The target is an archaeal thioredoxin-like fold domain-containing protein.

Target sequence: MHNAKISSHRLPHVPHRLELFISNCPLCRKTRAMIELGKCAGCSFTIHDLSKNFYAVEELVKKYQIRSVPTLIIDGKIKIEGVPTFTFICDENLYRILEEKYAFNP

Starting nanobody, numbered sequentially along the chain: QVQLVESGGGSAQPGGSLRLSCAVSGSGFSIIYAGWFRQAPGKQRELVARINRADDSTNYADSVKGRFTISRDNGWNTVYLQSNSLKPEDSAVYYCNVFAYIYRTGLAKFYWGQGTQVTVSS

The two are predicted to dock like this:
């Protein structure tokens, strides 16, 4: 039985798939830098640049209903629009909170 | 704020042509790209054509390649879709779309027009 009181600082991190939708904008650069600094070493991080690779990203823009950039998609199920208002860190409690707050159905 | 107004829709015979226009107005933004989408009854909205402001590169749906041409005026105040060799399958509501940087917020956002009907008789 899972115990919610167990310290999250020592839980093994789970590899997460991070997809950041950007264009050439200052807030996109800020958000990219934030995620690069805070992501776990085992996470994948993919940049989808709407100003460059239209064919490569068009189906994903439709799938995730991307309305603005920057937008971060985590594990295909969490969508964060705009610059994150939290410190992005490698901490499984963060990912649990993000799923509770920002879950979406593609 | 960005405002988009489409015009140029209407009826055509098979093999005919229509020229769609999208008037782009407002202030405080910089266009990244503009495009045309369409939606037929019972279908999802689909990309028809897109043009990138930086280098005028274009993308077309396979179903319209060689028949449709997206273009713009020098000031990007109007974006056009020249629709030639029209088929009944091209009948749909056509929507202008702009992806733009908004200076005040620093975000880039998608904007949509109200749509213009294109009907090609069978």
């Amino acid at each position: 039985m899972h115990n919610a009181k167990i310290s999250s600082h020592r839980l093994p991190h789970v590899p997460h798939r991070l997809e950041l939708f950007i264009s050439n904008c200052p807030l996109c650069r800020k958000t990219r830098a934030m995620i690069e600094l805070g992501k776990c070493a085992g996470c994948s991080f993919t940049i989808h640049d709407l100003s460059k690779n239209f064919y490569a990203v068009e189906e994903l823009v439709k799938k995730y209903q991307i309305r603005s950039v920057p937008t971060l998609i985590i594990d295909g199920k969490i969508k964060i629009e705009g610059v994150p208002t939290f410190t992005f860190i490698c901490d499984e409690n963060l990912y649990r909170i993000l799923e509770e707050k920002y879950a979406f159905n593609p | 704020q960005v405002q988009l107004v489409e015009s140029g829709g209407g009826s055509a015979q098979p093999g005919g042509s229509l020229r769609l226009s999208c008037a782009v107005s407002g202030s405080g933004f910089s266009i990244i790209y503009a495009g045309w989408f369409r939606q037929a009854p019972g279908k999802q909205r689909e990309l028809v054509a897109r043009i990138n402001r930086a280098d005028d590169s274009t993308n077309y749906a396979d179903s319209v390649k060689g028949r449709f041409t997206i273009s713009r005026d020098n000031g990007w105040n109007t974006v056009y879709l020249q629709s030639n060799s029209l088929k009944p399958e091209d009948s749909a509501v056509y929507y202008c779309n702009v992806f733009a940087y908004i200076y005040r917020t620093g975000l880039a956002k998608f904007y949509w027009g109200q749509g213009t009907q294109v009907t090609v008789s069978s």

All structures and binding outcomes here are computed predictions, not measurements.

## Mutant 1: F99→V

Problem: In the nanobody's CDR3, F99 rests against target S23, L50 and V69. What happens with F99→V?

Solution: Predicted binding is reduced, and the starting design stays. No reliable bound structure emerges. Valine is hydrophobic but probably too short to fill the ring's space.

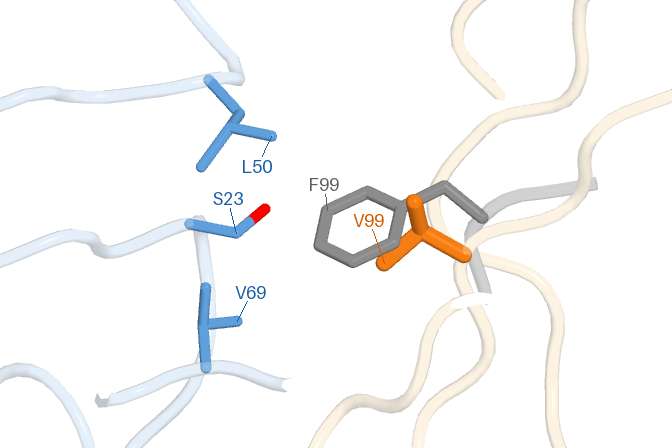
Nanobody F99→V beside target S23, L50 and V69, with the old side chain gray, the new one orange and target residues blue. Here and below, any dashes link polar atoms that lie close in one sampled model; the text follows the consensus of the predictions, so the two can differ.

## Mutant 2: F99→I

Problem: Can the slightly larger isoleucine of F99→I serve against target S23, L50 and V69?

Solution: This change is also predicted to be deleterious and is dropped. The placement is again uncertain, suggesting that a branched chain cannot replace a flat ring here.

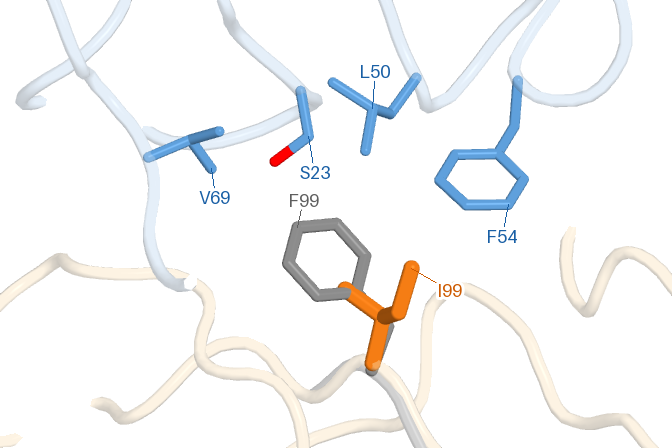
Nanobody F99→I with target S23, L50, F54 and V69.

## Mutant 3: I32→D + Y101→L + F110→L

Problem: Nanobody I32, in CDR1, grazes target S23. In CDR3, Y101 meets target C25, while F110 contacts target L50, V61, I66 and R67 and forms a backbone hydrogen bond with R67. What does I32→D + Y101→L + F110→L do?

Solution: Predicted binding is greatly reduced, so the set is discarded. With three changes and no dependable model of the complex, none can be singled out.

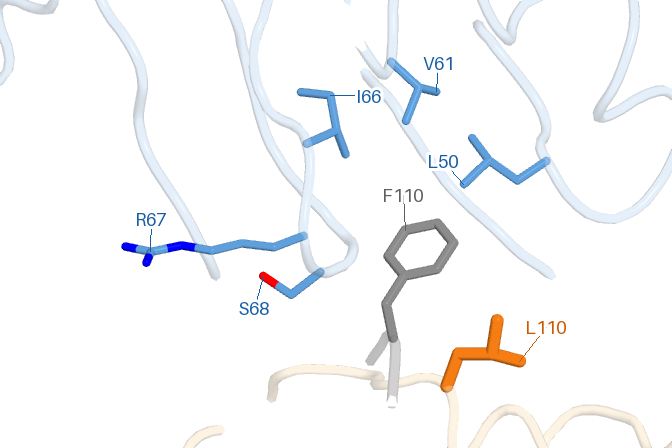
Nanobody F110→L with target L50, V61, I66, R67 and S68.

## Mutant 4: Y101→W

Problem: Nanobody Y101 lies against target C25. How does the larger ring of Y101→W fare?

Solution: It is predicted to diminish binding and is not kept. The binding mode becomes unclear, perhaps because tryptophan is too bulky beside this target loop.

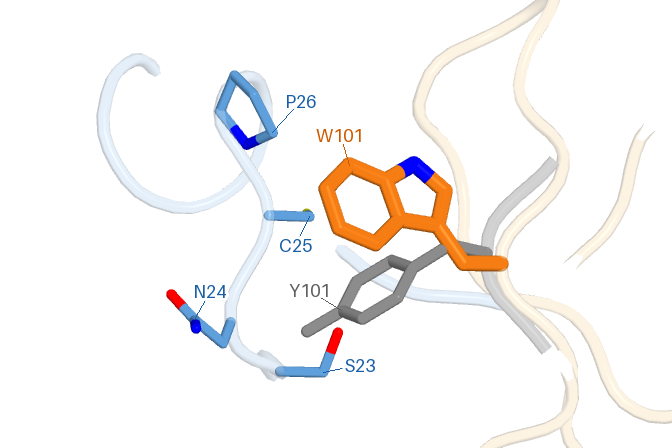
Nanobody Y101→W with target S23, N24, C25 and P26.

## Mutant 5: Y33→V + R50→K + K109→D

Problem: Nanobody Y33 (CDR1) contacts target L50 and F54, R50 (CDR2) contacts target F54, and K109 (CDR3) brushes target R67 and S68. What follows from Y33→V + R50→K + K109→D?

Solution: The combination is predicted to be strongly deleterious and is rejected. No trustworthy pose results. Altered packing around target F54 or the charge reversal could be responsible.

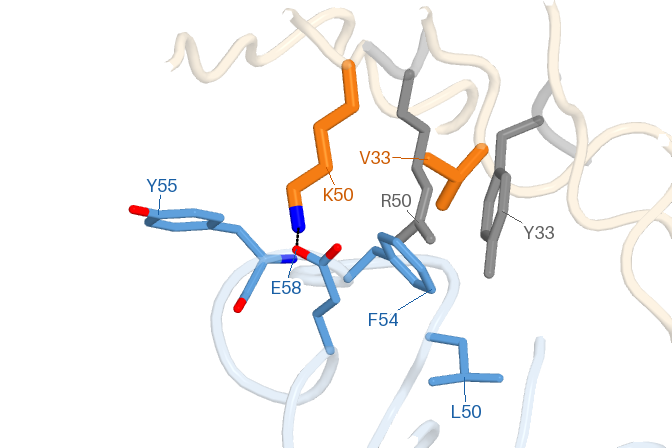
Nanobody Y33→V and R50→K with target L50, F54, Y55 and E58.

## Mutant 6: F99→H

Problem: F99→H offers a different ring to target S23, L50 and V69, which the nanobody's phenylalanine touches. What is the effect?

Solution: Predicted binding is sharply reduced, and F99 stays. The complex cannot be modelled with confidence. Polar histidine probably suits the target's hydrophobic leucine and valine poorly.

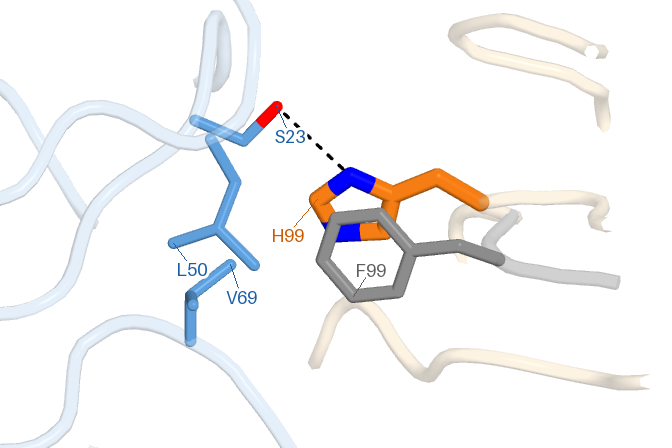
Nanobody F99→H with target S23, L50 and V69.

## Mutant 7: Y101→T

Problem: Y101→T replaces the nanobody ring beside target C25 with a small polar group. How does binding respond?

Solution: The change is predicted to be roughly neutral and is not adopted. T101 makes no consistent target contact, so the tyrosine's contact seems dispensable. This position appears to tolerate shrinking better than enlarging.

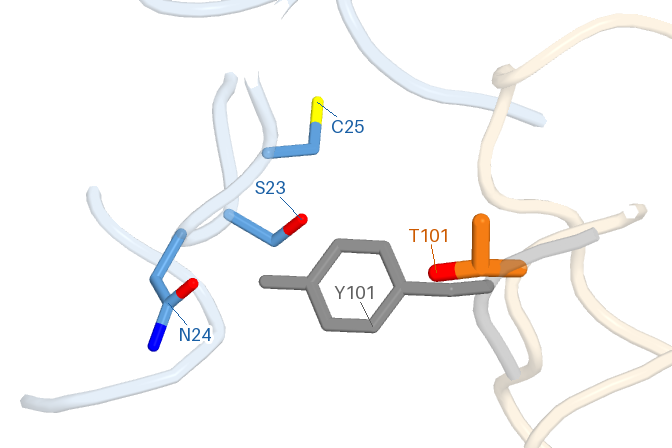
Nanobody Y101→T with target S23, N24 and C25.

## Mutant 8: F99→Y

Problem: F99→Y adds just a hydroxyl to the nanobody ring facing target S23, L50 and V69. What does that do?

Solution: It is predicted to diminish binding greatly and is dropped, with no convincing pose found. The hydroxyl may be crowded or buried without a partner. Both polar rings fare worse here than the two aliphatic chains, suggesting a snug, nonpolar site.

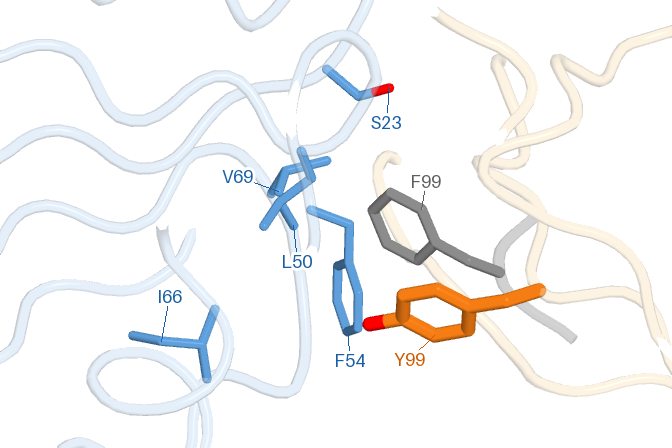
Nanobody F99→Y with target S23, L50, F54, I66 and V69.

## Mutant 9: N59→T

Problem: Nanobody N59, in CDR2, sits against F54 and Y55 on a target helix. What comes of N59→T?

Solution: Predicted binding is essentially unchanged, and N59 is retained. Threonine has no lasting contact with the target, which suggests that the asparagine contributes little.

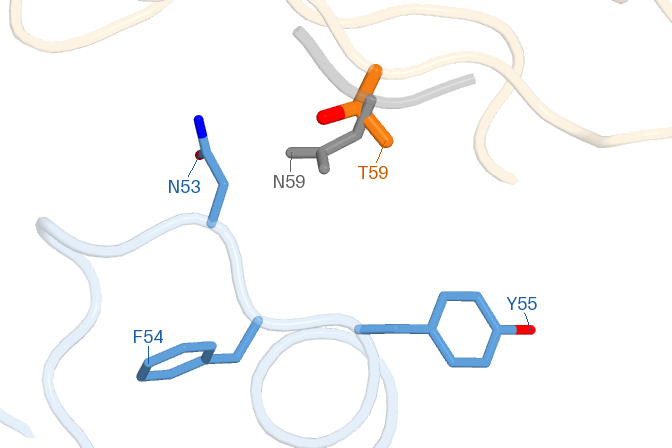
Nanobody N59→T with target N53, F54 and Y55.

## Mutant 10: I32→D

Problem: Nanobody I32 only skims target S23. What does I32→D do alone?

Solution: Predicted binding is reduced, so the starting design remains the best design so far. The pose is unresolved, but a charge may be costly to shield from water here. This change could explain part of mutant 3's larger loss.

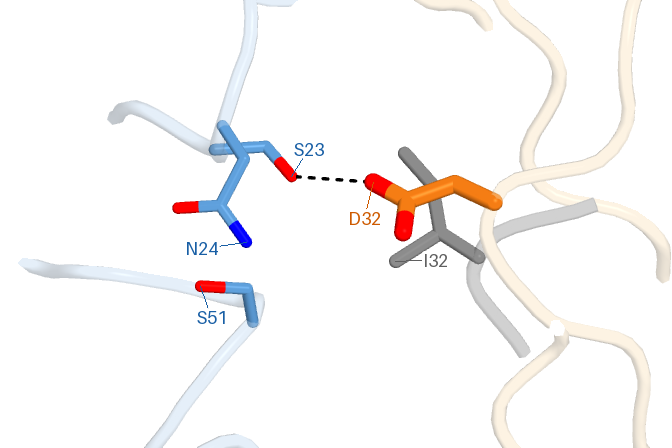
Nanobody I32→D with target S23, N24 and S51.

## Mutant 11: R50→F + T105→I + F110→E

Problem: Nanobody R50 contacts target F54, T105 (CDR3) grazes target L27, and F110 nestles among target L50, V61, I66 and R67. How does R50→F + T105→I + F110→E fare?

Solution: The trio is predicted to be severely deleterious and is set aside. No reliable complex emerges. Charged glutamate facing a largely hydrophobic patch is a plausible cause, though it is not tested alone.

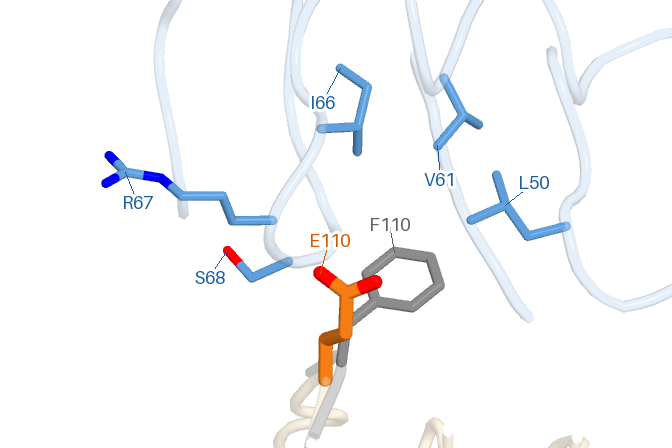
Nanobody F110→E, overlaid on the earlier design's pose, with target L50, V61, I66, R67 and S68.

## Mutant 12: A108→S

Problem: Nanobody A108, in CDR3, forms a backbone-to-backbone hydrogen bond with target V69. What is the effect of A108→S?

Solution: Predicted binding is improved, and this becomes the best design so far. S108 keeps the backbone bond and adds no clear contact, so the contacts leave the gain unexplained.

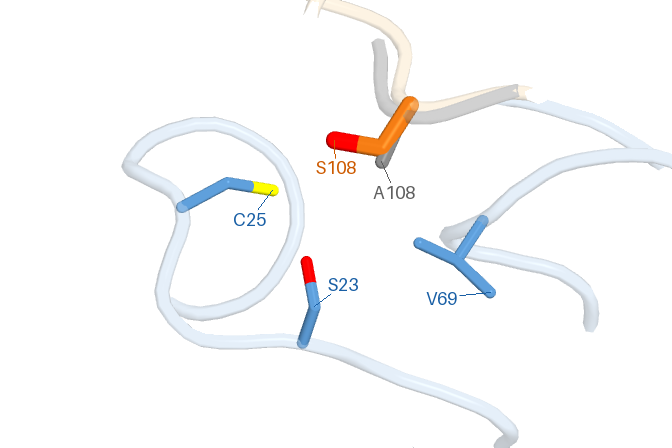
Nanobody A108→S with target S23, C25 and V69.

## Mutant 13: I32→Y + Y33→S + N59→Y

Problem: In the design carrying S108, nanobody I32 brushes target S23, Y33 contacts target F54, and N59 contacts target Y55. What does I32→Y + Y33→S + N59→Y do?

Solution: The set is predicted to boost binding, and all three changes are carried forward. Y32 lies against target S23 and S51 and hydrogen bonds to S23 and the N24 backbone. S33 makes no steady contact, while Y59 still meets target Y55.

Elsewhere, nanobody S108 gains a hydrogen bond to target S23, Q44 reaches target K62, and L47 trades target Y55 for E58. Tyrosine's reach and hydroxyl plausibly suit the polar loop around target S23, but no change is isolated.

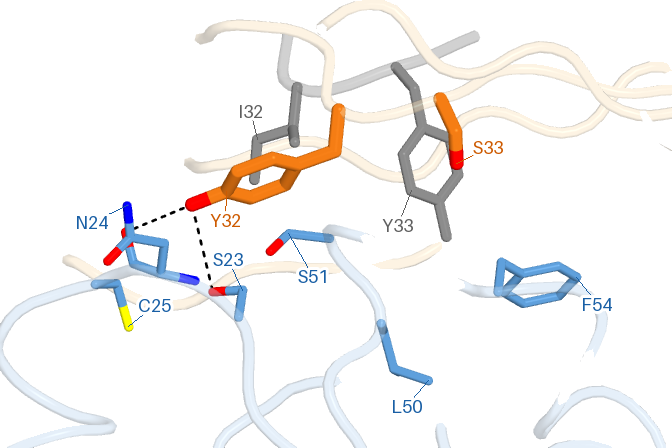
Nanobody I32→Y and Y33→S with target S23, N24, C25, L50, S51 and F54.

## Mutant 14: Y32→D + R50→P + S108→T

Problem: Nanobody Y32 engages target S23, N24 and S51, R50 touches target F54, and S108 hydrogen bonds to target S23 and V69. What happens with Y32→D + R50→P + S108→T?

Solution: Predicted binding is reduced, leaving mutant 13 the best design so far. T108 preserves both bonds, but D32 only grazes target S23, P50 has no stable contact, and nanobody Q44 loses target K62. The lost contacts at 32 and 50 are likely causes, and aspartate at 32 was already unfavorable alone.

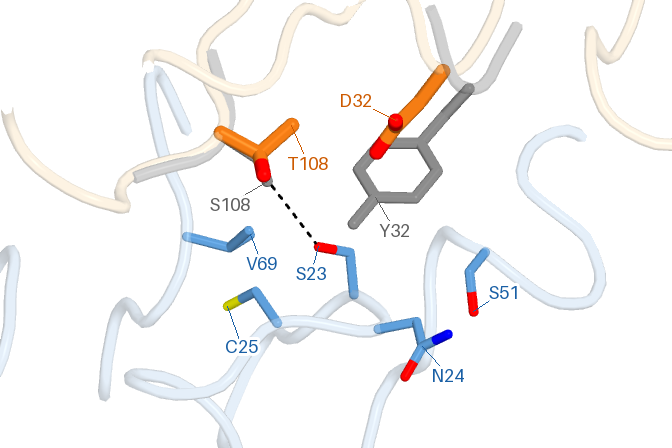
Nanobody Y32→D and S108→T with target S23, N24, C25, S51 and V69.

## Mutant 15: G106→E

Problem: Nanobody G106, in CDR3, lightly touches target C25 and L27. How does G106→E affect binding?

Solution: The change is predicted to be deleterious and is not kept. E106 lies against target L27, placing a charge beside a hydrophobic side chain. The loop may also need glycine's flexibility.

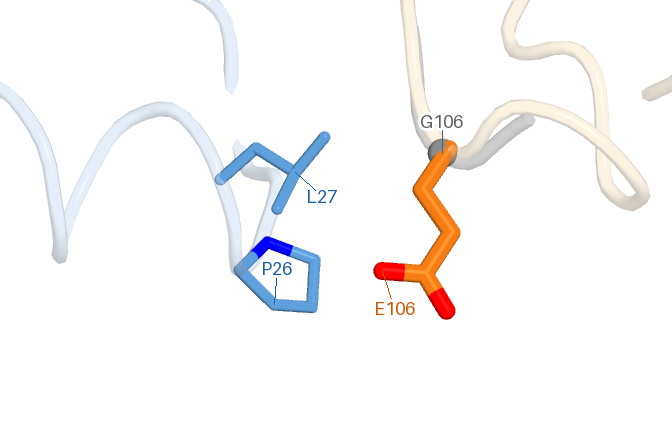
Nanobody G106→E with target P26 and L27.

## Mutant 16: F110→L

Problem: Nanobody F110 now contacts target L50, F54, V61, I66 and R67, with a backbone hydrogen bond to R67. What does F110→L do by itself?

Solution: It is predicted to be beneficial and is kept. L110 retains only the target F54 contact and the backbone bond. Nanobody F99 gains target S51, L47 exchanges target F54 for Y55, and Q44 loses its packing against target K62.

A smaller hydrophobic residue may let the surfaces settle together better, though the contacts do not establish this. Mutant 3 included the same change on another background, showing how little a combination reveals about each member.

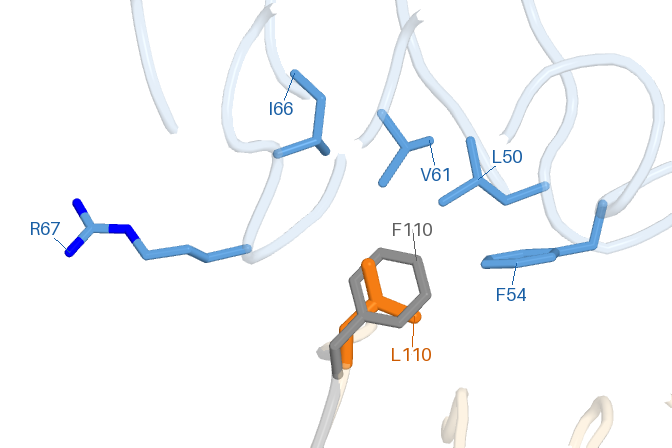
Nanobody F110→L with target L50, F54, V61, I66 and R67.

## What the predictions favor

Mutant 16 is the best overall, carrying I32→Y + Y33→S + N59→Y + A108→S + F110→L. Its predicted binding is greatly improved over the start, and its interface is modelled with confidence.

Final sequence: QVQLVESGGGSAQPGGSLRLSCAVSGSGFSIYSAGWFRQAPGKQRELVARINRADDSTYYADSVKGRFTISRDNGWNTVYLQSNSLKPEDSAVYYCNVFAYIYRTGLSKLYWGQGTQVTVSS

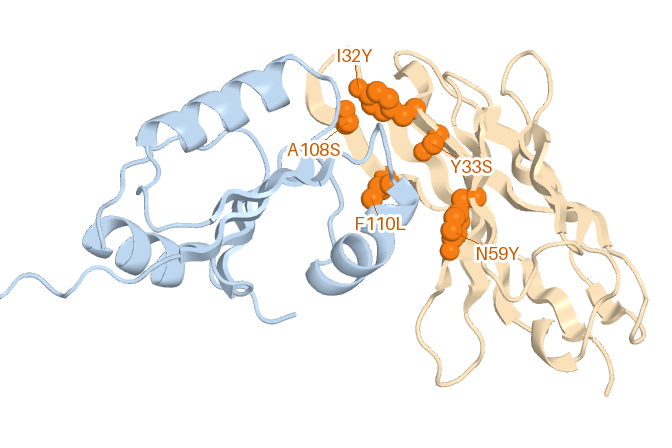
The final complex, with the target pale blue, the nanobody pale orange and side chains that differ from the start as orange spheres.

The predictions favor phenylalanine at nanobody position 99, against target L50 and V69. Nanobody S108 and L110 form backbone bonds with target V69 and R67, with small polar serine preferred to alanine and hydrophobic leucine to phenylalanine. At the target's S23 loop, the favored design supplies hydrogen bonds from Y32 and S108.

Nanobody F37, L47, R50, Y59 and L110 cover the target's aromatic F54 and Y55, while framework R45 forms a salt bridge with target E58. Of these, F37, R45 and L47 are never varied, so their preferences are untested. Nanobody positions 59 and 101 tolerate threonine.

The predictions argue against aliphatic chains and especially polar rings at nanobody position 99, tryptophan at 101, and acidic residues at 32, 106 and possibly 110.